# Designing a minibinder for a STAS domain-containing protein

Target, a STAS domain-containing protein: MVDLTLGSTANRDEVMDLFSKIKDAFAAGQDIKLDASAAEDMSPILAQVILSAGRTASDSGHGFTLVSPSPAMIDAFQGYGLFADLMTIPME

Starting minibinder: SRRELAEEAAREFGEALKEFAEKLGRPVNEDKYRRALESFTERWGRPTLEEVEEWLEDYERVLR

Folding the sequences together gives this model.
Amino acid sequence: MVDLTLGSTANRDEVMDLFSKIKDAFAAGQDIKLDASAAEDMSPILAQVILSAGRTASDSGHGFTLVSPSPAMIDAFQGYGLFADLMTIPME
Amino acid sequence: SRRELAEEAAREFGEALKEFAEKLGRPVNEDKYRRALESFTERWGRPTLEEVEEWLEDYERVLR
Repeated sequence: MVDLTLGSTANRDEVMDLFSKIKDAFAAGQDIKLDASAAEDMSPILAQVILSAGRTASDSGHGFTLVSPSPAMIDAFQGYGLFADLMTIPME
Repeated sequence: SRRELAEEAAREFGEALKEFAEKLGRPVNEDKYRRALESFTERWGRPTLEEVEEWLEDYERVLR
């Protein structure tokens, strides 16, 4: 199990770091819980990172769970036209 | 429409790439830029990890 945290911002370095950690966790056969309670800024690339993780977990049988996704994150995914896609990811 | 939202999202990603390239004083390869935006649009909402990795390599290469 790997516990990851989504910060309030989505700058380039943060997105790249998150993606690297997700890749490493899947390569190690570990489930992921991503705490998204602090999320404020979103970006298209961050949304794609998150959805790629959900898809990969579903395809492989690994766990990828969003913990307490913030209202700002949900609103951003709605604005992107990705609400239905977001809802395919397990949430706590 | 979903397609229009995907195109807007791809432009936002592309603008971030160009902005960062400008800060570094680096020219943008227009052919790579166009292909990245096309794939980003086409895979909106359903990318694989590999597709995302390719886009992030474009993001990273602006630093190299």

Every structure and outcome here comes from computational prediction rather than measurement.

## Trial 1

How do G45F, L49S and Y59D fare? The binder's Gly45 backbone hydrogen-bonds to target Gln48, Leu49 rests on target Phe19 and Ser52, and Tyr59 on target Arg12.

The variant ranks far lower, with no reliable pose. Polar replacements may strip away useful packing, and phenylalanine may strain the glycine's loop.

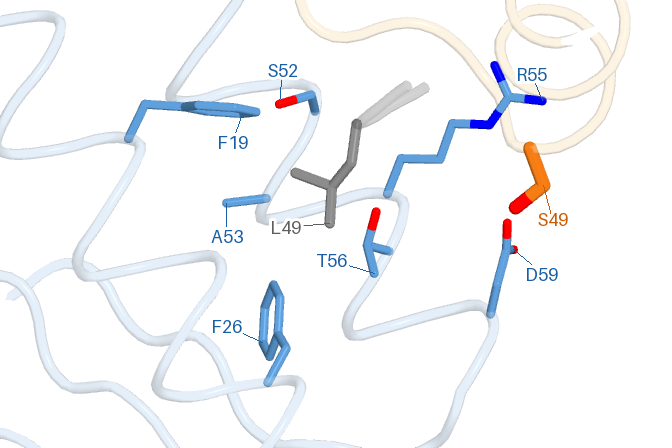
L49S near target Phe19 and Ser52, overlaid on the earlier pose, with the old side chain gray, the new orange and target residues blue. These views use one predicted model apiece and draw its polar contacts as dashes; only those that persist from model to model count as bonds in the text.

## Trial 2

What follows from W44E, V52S and E60Y? Binder Trp44 lies against target Pro44, Gln48, Tyr80 and Leu82, hydrogen-bonding to Tyr80's backbone. Binder Val52 touches target Phe19, Gln48 and Val49; Glu60 touches target Met16.

The predicted effect is strongly negative, and placement becomes uncertain. Glutamate and serine probably suit these largely nonpolar patches poorly.

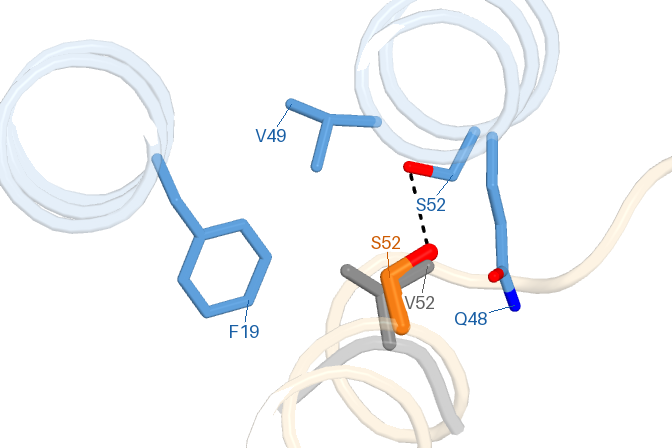
V52S beside target Phe19, Gln48 and Val49.

## Trial 3

What about R2H, W44H and V52F? Binder Arg2 pairs with target Asp85 and hydrogen-bonds to target Gly81's backbone, while Trp44 and Val52 flank target Gln48.

This scores far below the working design, without a dependable pose. Histidine is shorter than arginine and smaller than tryptophan, and phenylalanine may overfill valine's space.

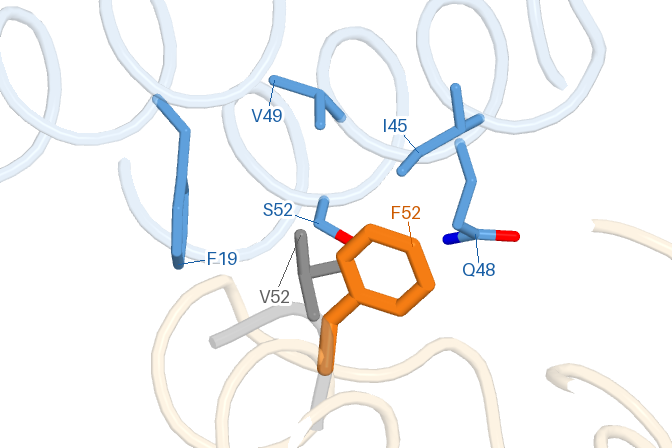
V52F among target Phe19, Ile45 and Val49.

## Trial 4

How does the binder respond to E12F, W44Y and L49K? Its Glu12 and Trp44 touch target Pro44, and its Leu49 meets target Phe19.

The modelled interaction gets much weaker, and no trustworthy complex emerges. Tyrosine may not replace tryptophan's broad ring, and lysine brings charge to a nonpolar contact.

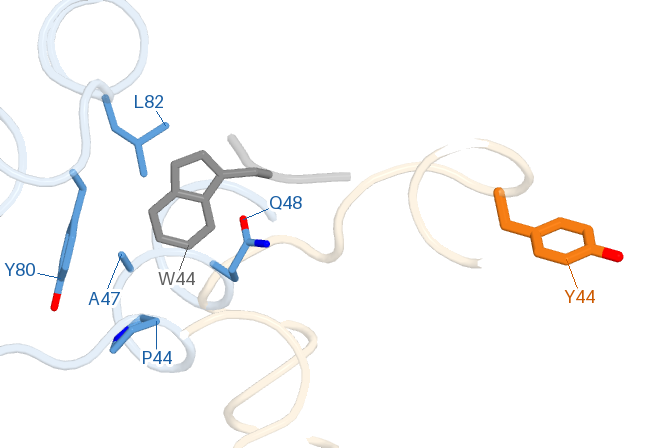
W44Y overlaid on the earlier pose, near target Pro44, Tyr80 and Leu82.

## Trial 5

What do W44V, V52Y and E53F do? Binder Trp44 covers target Tyr80 and Leu82, Val52 meets target Val49, and Glu53 touches target Phe19 and forms a salt bridge with target Lys23.

The variant is expected to be a much weaker binder, and its position is unresolved. Lost ring surface, crowding and a missing charge could each contribute.

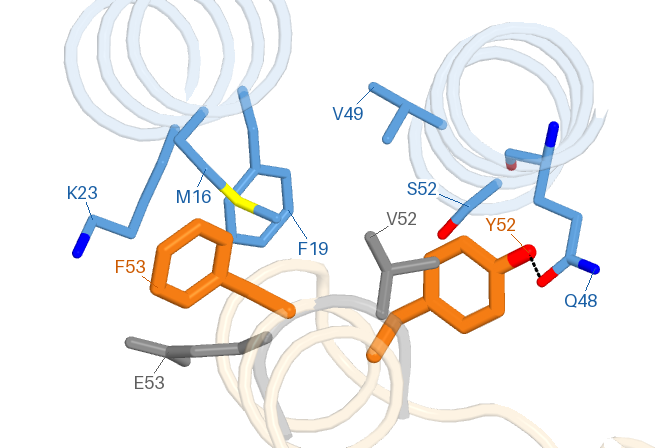
V52Y and E53F near target Phe19, Lys23 and Val49.

## Trial 6

Where do F13L, P47E and E53R lead? Binder Phe13 contacts target Ile45, Pro47 sits against target Gln48 and Ser52, and Glu53 pairs with target Lys23.

The design ranks far lower and lacks a convincing pose. Arginine may repel the lysine, and removing proline may loosen the loop.

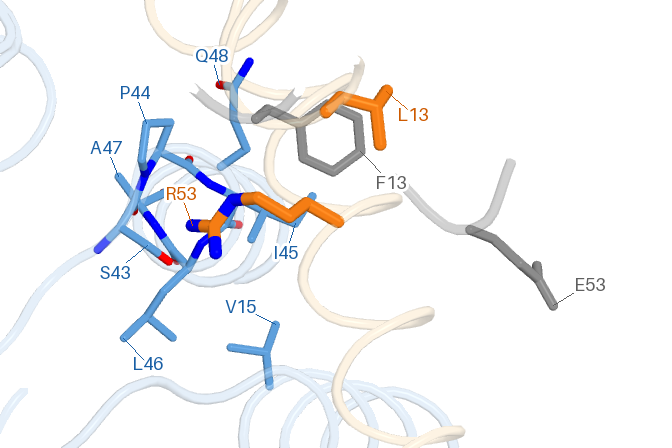
E53R and F13L overlaid on the earlier pose, with target Pro44, Ile45 and Gln48.

## Trial 7

What is the effect of L5K, A9G and L56M? Binder Leu5 touches target Tyr80, Ala9 target Pro44, and Leu56 target Phe19 and Ile45.

The predicted effect is strongly negative, leaving the binding mode unclear. Glycine may destabilize the first helix, while lysine and methionine may fit less snugly than leucine.

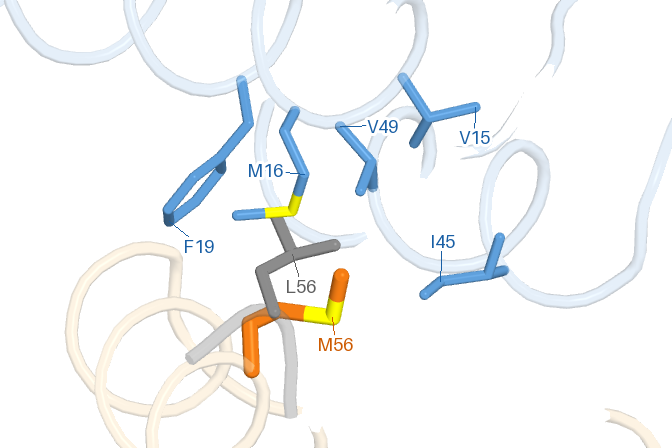
L56M near target Phe19 and Ile45.

## Trial 8

How do F20Y, F40M and R43S compare? Binder Phe20 leans on target Arg12. Binder Phe40 contacts target Pro44, Ile45 and Gln48, with a backbone hydrogen bond to the last, which Arg43 only grazes.

The variant ranks higher and becomes the working design. Tyr20 stays on target Arg12, Met40 keeps only target Ile45, and Ser43 still grazes target Gln48. Binder Ala9 gains target Tyr80 and Glu60 bridges to target Arg12, while Glu53 loses its packing on target Lys23. The binder may settle better overall, but no single edit can be credited.

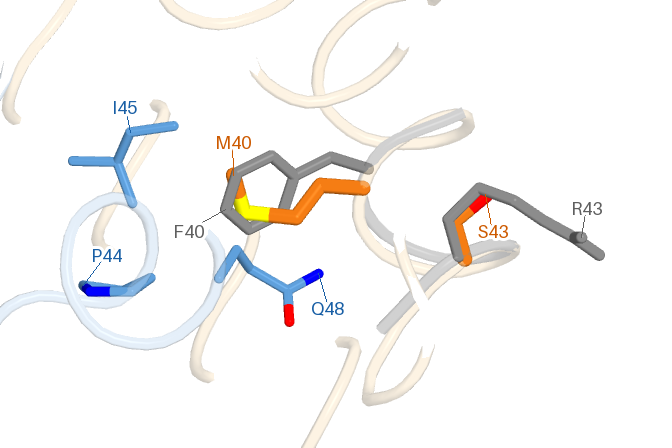
F40M and R43S beside target Pro44, Ile45 and Gln48.

## Trial 9

What happens with K23E, Y33V and L49M? The binder's Lys23 and Tyr33 have no lasting target contact; its Leu49 now touches target Phe19, Ser52 and Thr56.

The variant scores below the working design. Met49 additionally reaches target Lys23 and Phe26, but binder Glu60 trades its salt bridge for contact with target Met16. The other edits remain off the interface and might disturb the binder's fold.

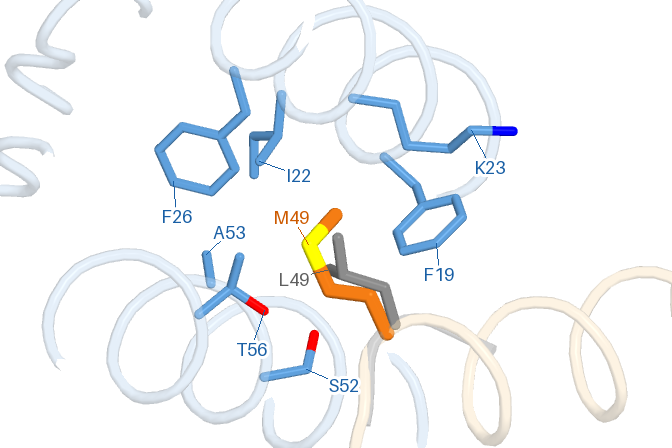
L49M near target Phe19, Lys23 and Phe26.

## Trial 10

What comes of E22A, L49M and E60D? Binder Glu22 makes no persistent contact, Leu49 sits by target Phe19, and Glu60 pairs with target Arg12.

The modelled interaction gets stronger, and all three edits carry forward. Met49 adds target Ile22, Lys23 and Phe26 to leucine's contacts, Asp60 keeps the salt bridge, and Ala22 stays clear. Flexible methionine plausibly fills this pocket better, though trial 9 shows that its companion edits matter.

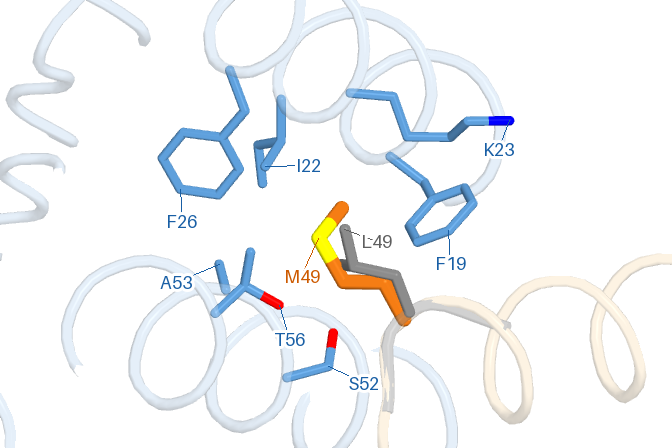
L49M among target Phe19, Ile22, Phe26 and Thr56.

## Trial 11

How do P47S, T48V and Y59S turn out? Binder Pro47 meets target Gln48 and Ser52, Thr48 brushes target Ser52 and Arg55, and Tyr59 lies on target Arg12.

A much weaker binder is expected, with no credible pose. Proline and threonine may shape the loop, and serine cannot match tyrosine's surface.

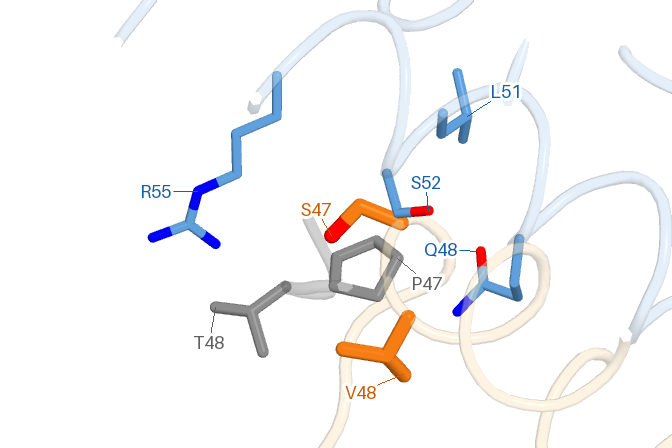
P47S and T48V overlaid on the earlier pose, near target Gln48, Ser52 and Arg55.

## Trial 12

What do A16S, A22E and W55Q bring? Neither binder alanine touches the target consistently, while Trp55 rests against target Ile45 and Gln48.

The ranking is about level, and the working design stays. Gln55 only skims those residues, but binder Met40 gains target Pro44 and Gln48, and Ser43 hydrogen-bonds to target Gln48. These neighbours may compensate for the missing ring.

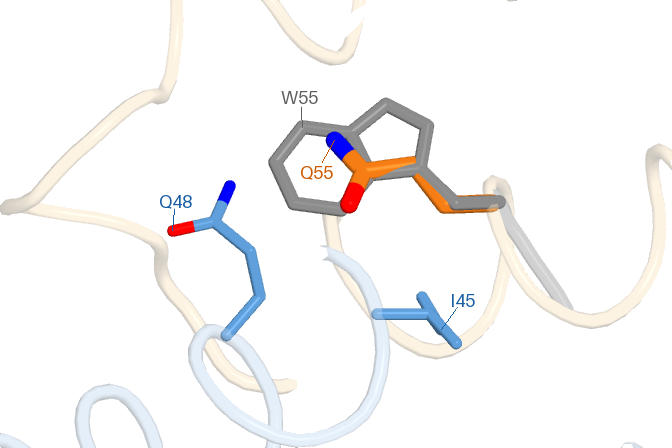
W55Q beside target Ile45 and Gln48.

## Trial 13

What about Y20W, W44Y and G45M? Binder Tyr20 now both touches and hydrogen-bonds to target Arg12, Trp44 spans target Pro44 to Leu82, and Gly45 bonds to target Gln48.

The result ranks far lower. Trp20 loses the hydrogen bond, Tyr44 leaves target Pro44, and Met45 meets target Leu82 and Asp85 instead of Gln48. Binder Ala9 and Glu12 lose target Tyr80, suggesting that the reshaped loop unsettles the first helix.

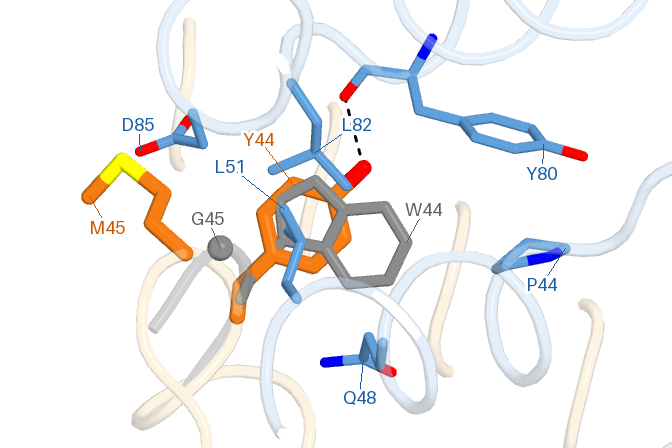
W44Y and G45M near target Gln48, Tyr80 and Leu82.

## Trial 14

How do R2Q, T48Q and M49N perform? Binder Arg2 holds target Gly81 and Asp85, Thr48 skims target Ser52 and Arg55, and Met49 occupies the pocket by target Phe19.

The predicted effect is negative. Gln2 keeps the backbone bond but loses the salt bridge, and binder Gln48 remains peripheral. Asn49 hydrogen-bonds to target Ser52 and Thr56, which probably cannot repay the lost nonpolar packing.

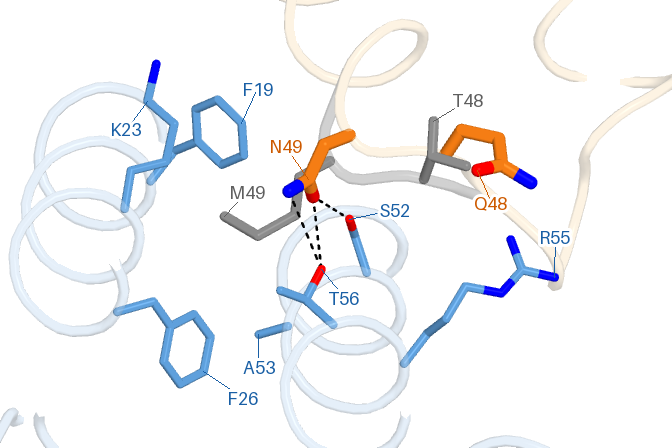
M49N and T48Q near target Phe19, Ser52 and Thr56.

## Trial 15

What results from A22E, K23R and E53R? The binder's Ala22 and Lys23 lack stable target contacts; its Glu53 touches target Phe19 and pairs with target Lys23.

This scores far below the working design. Arg53 keeps target Phe19 but loses the salt bridge, and the first helix loses contacts with target Tyr80 and Gly81. Charge reversal is the likeliest cause, since the other edits stay off the interface.

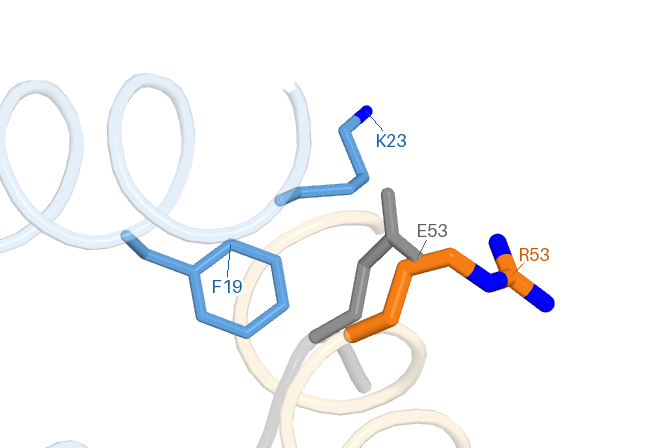
E53R beside target Phe19 and Lys23.

## Trial 16

Where do R2K, V52L and D60G leave the design? Binder Arg2 and Asp60 pair with target Asp85 and Arg12, respectively, and Val52 nestles against target Val49.

The modelled interaction gets much weaker, with no settled pose. Glycine removes a charge partner, and even leucine may be too large for valine's place.

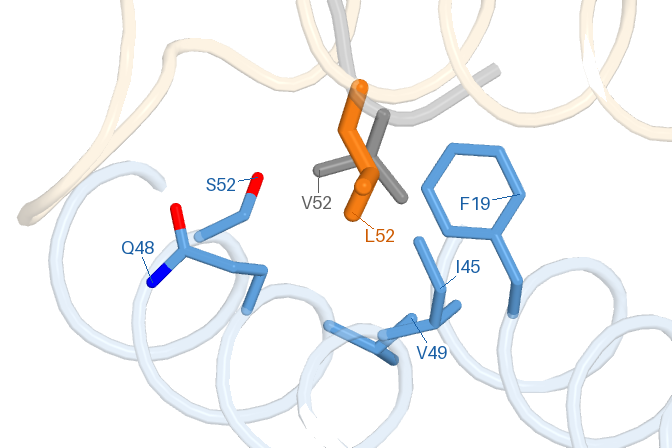
V52L among target Phe19, Gln48 and Val49.

## Trial 17

What follows from A9S, E53K and D60E? Binder Ala9 touches target Pro44 and Tyr80, while Glu53 and Asp60 pair with target Lys23 and Arg12.

The variant ranks far lower. Ser9 loses target Tyr80, and both salt bridges vanish. Lys53 probably repels the target's lysine. Glu60 formed its bridge in trial 8, so its lapse may reflect a shifted binder.

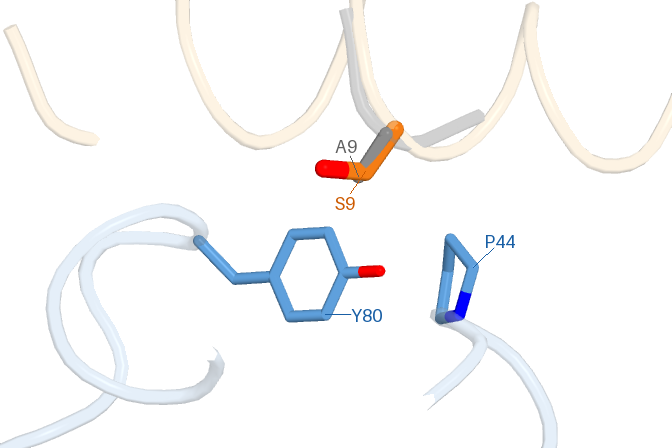
A9S beside target Pro44 and Tyr80.

## Trial 18

How do R2K, A9K and F13L fare? Binder Arg2 engages target Gly81 and Asp85, Ala9 meets target Pro44 and Tyr80, and Phe13 covers target Ile45.

The variant is expected to be a much weaker binder. Lys2 loses both partners, Lys9 keeps only target Tyr80, and Leu13 scarcely reaches target Ile45. Binder Glu12 also loses its contacts, so bulky Lys9 may be pushing the helix away.

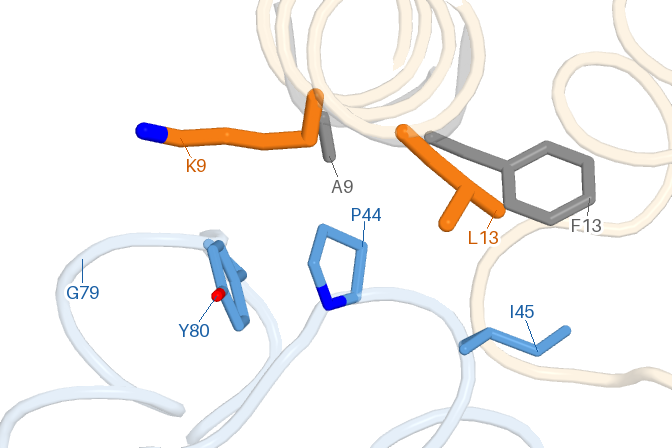
A9K and F13L near target Pro44, Ile45 and Tyr80.

## What this target wants

The best design comes from trial 10 and carries F20Y, E22A, F40M, R43S, L49M and E60D. It ranks far higher than the start, with a confidently predicted interface.

Final sequence: SRRELAEEAAREFGEALKEYAAKLGRPVNEDKYRRALESMTESWGRPTMEEVEEWLEDYDRVLR

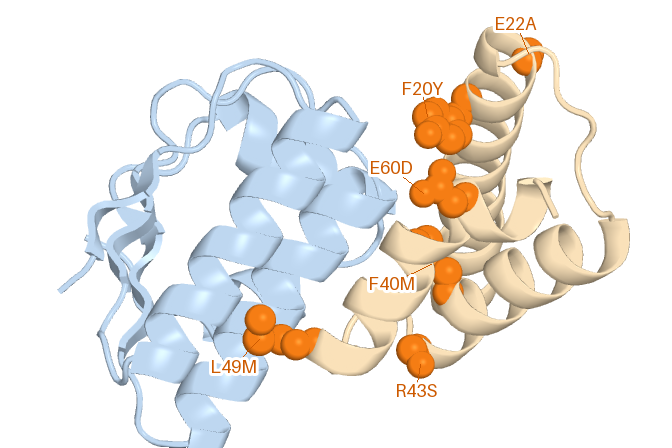
The final complex, with the target pale blue, the binder pale orange and side chains differing from the start as orange spheres.

Because edits came in groups, preferences at single positions are inferences. The predictions favor a nonpolar centre on the binder: Trp44 against target Pro44, Tyr80 and Leu82, compact Val52 by target Phe19 and Val49, and Met49 reaching target Ile22 and Phe26. Binder Phe13 and Leu56 cover target Ile45, small Ala9 fits beside target Tyr80, and Gly45 and Pro47 line the loop along target Gln48. Binder Trp55 appears more replaceable.

Around this centre, they favor complementary charges: binder Arg2 for target Asp85, Glu53 for target Lys23, and an acid at position 60 for target Arg12, flanked by Tyr20 and Tyr59. They disfavor replacing the binder's Trp44 or Val52, adding bulk at its positions 9 or 45, making position 49 polar, or putting positive charge at position 53.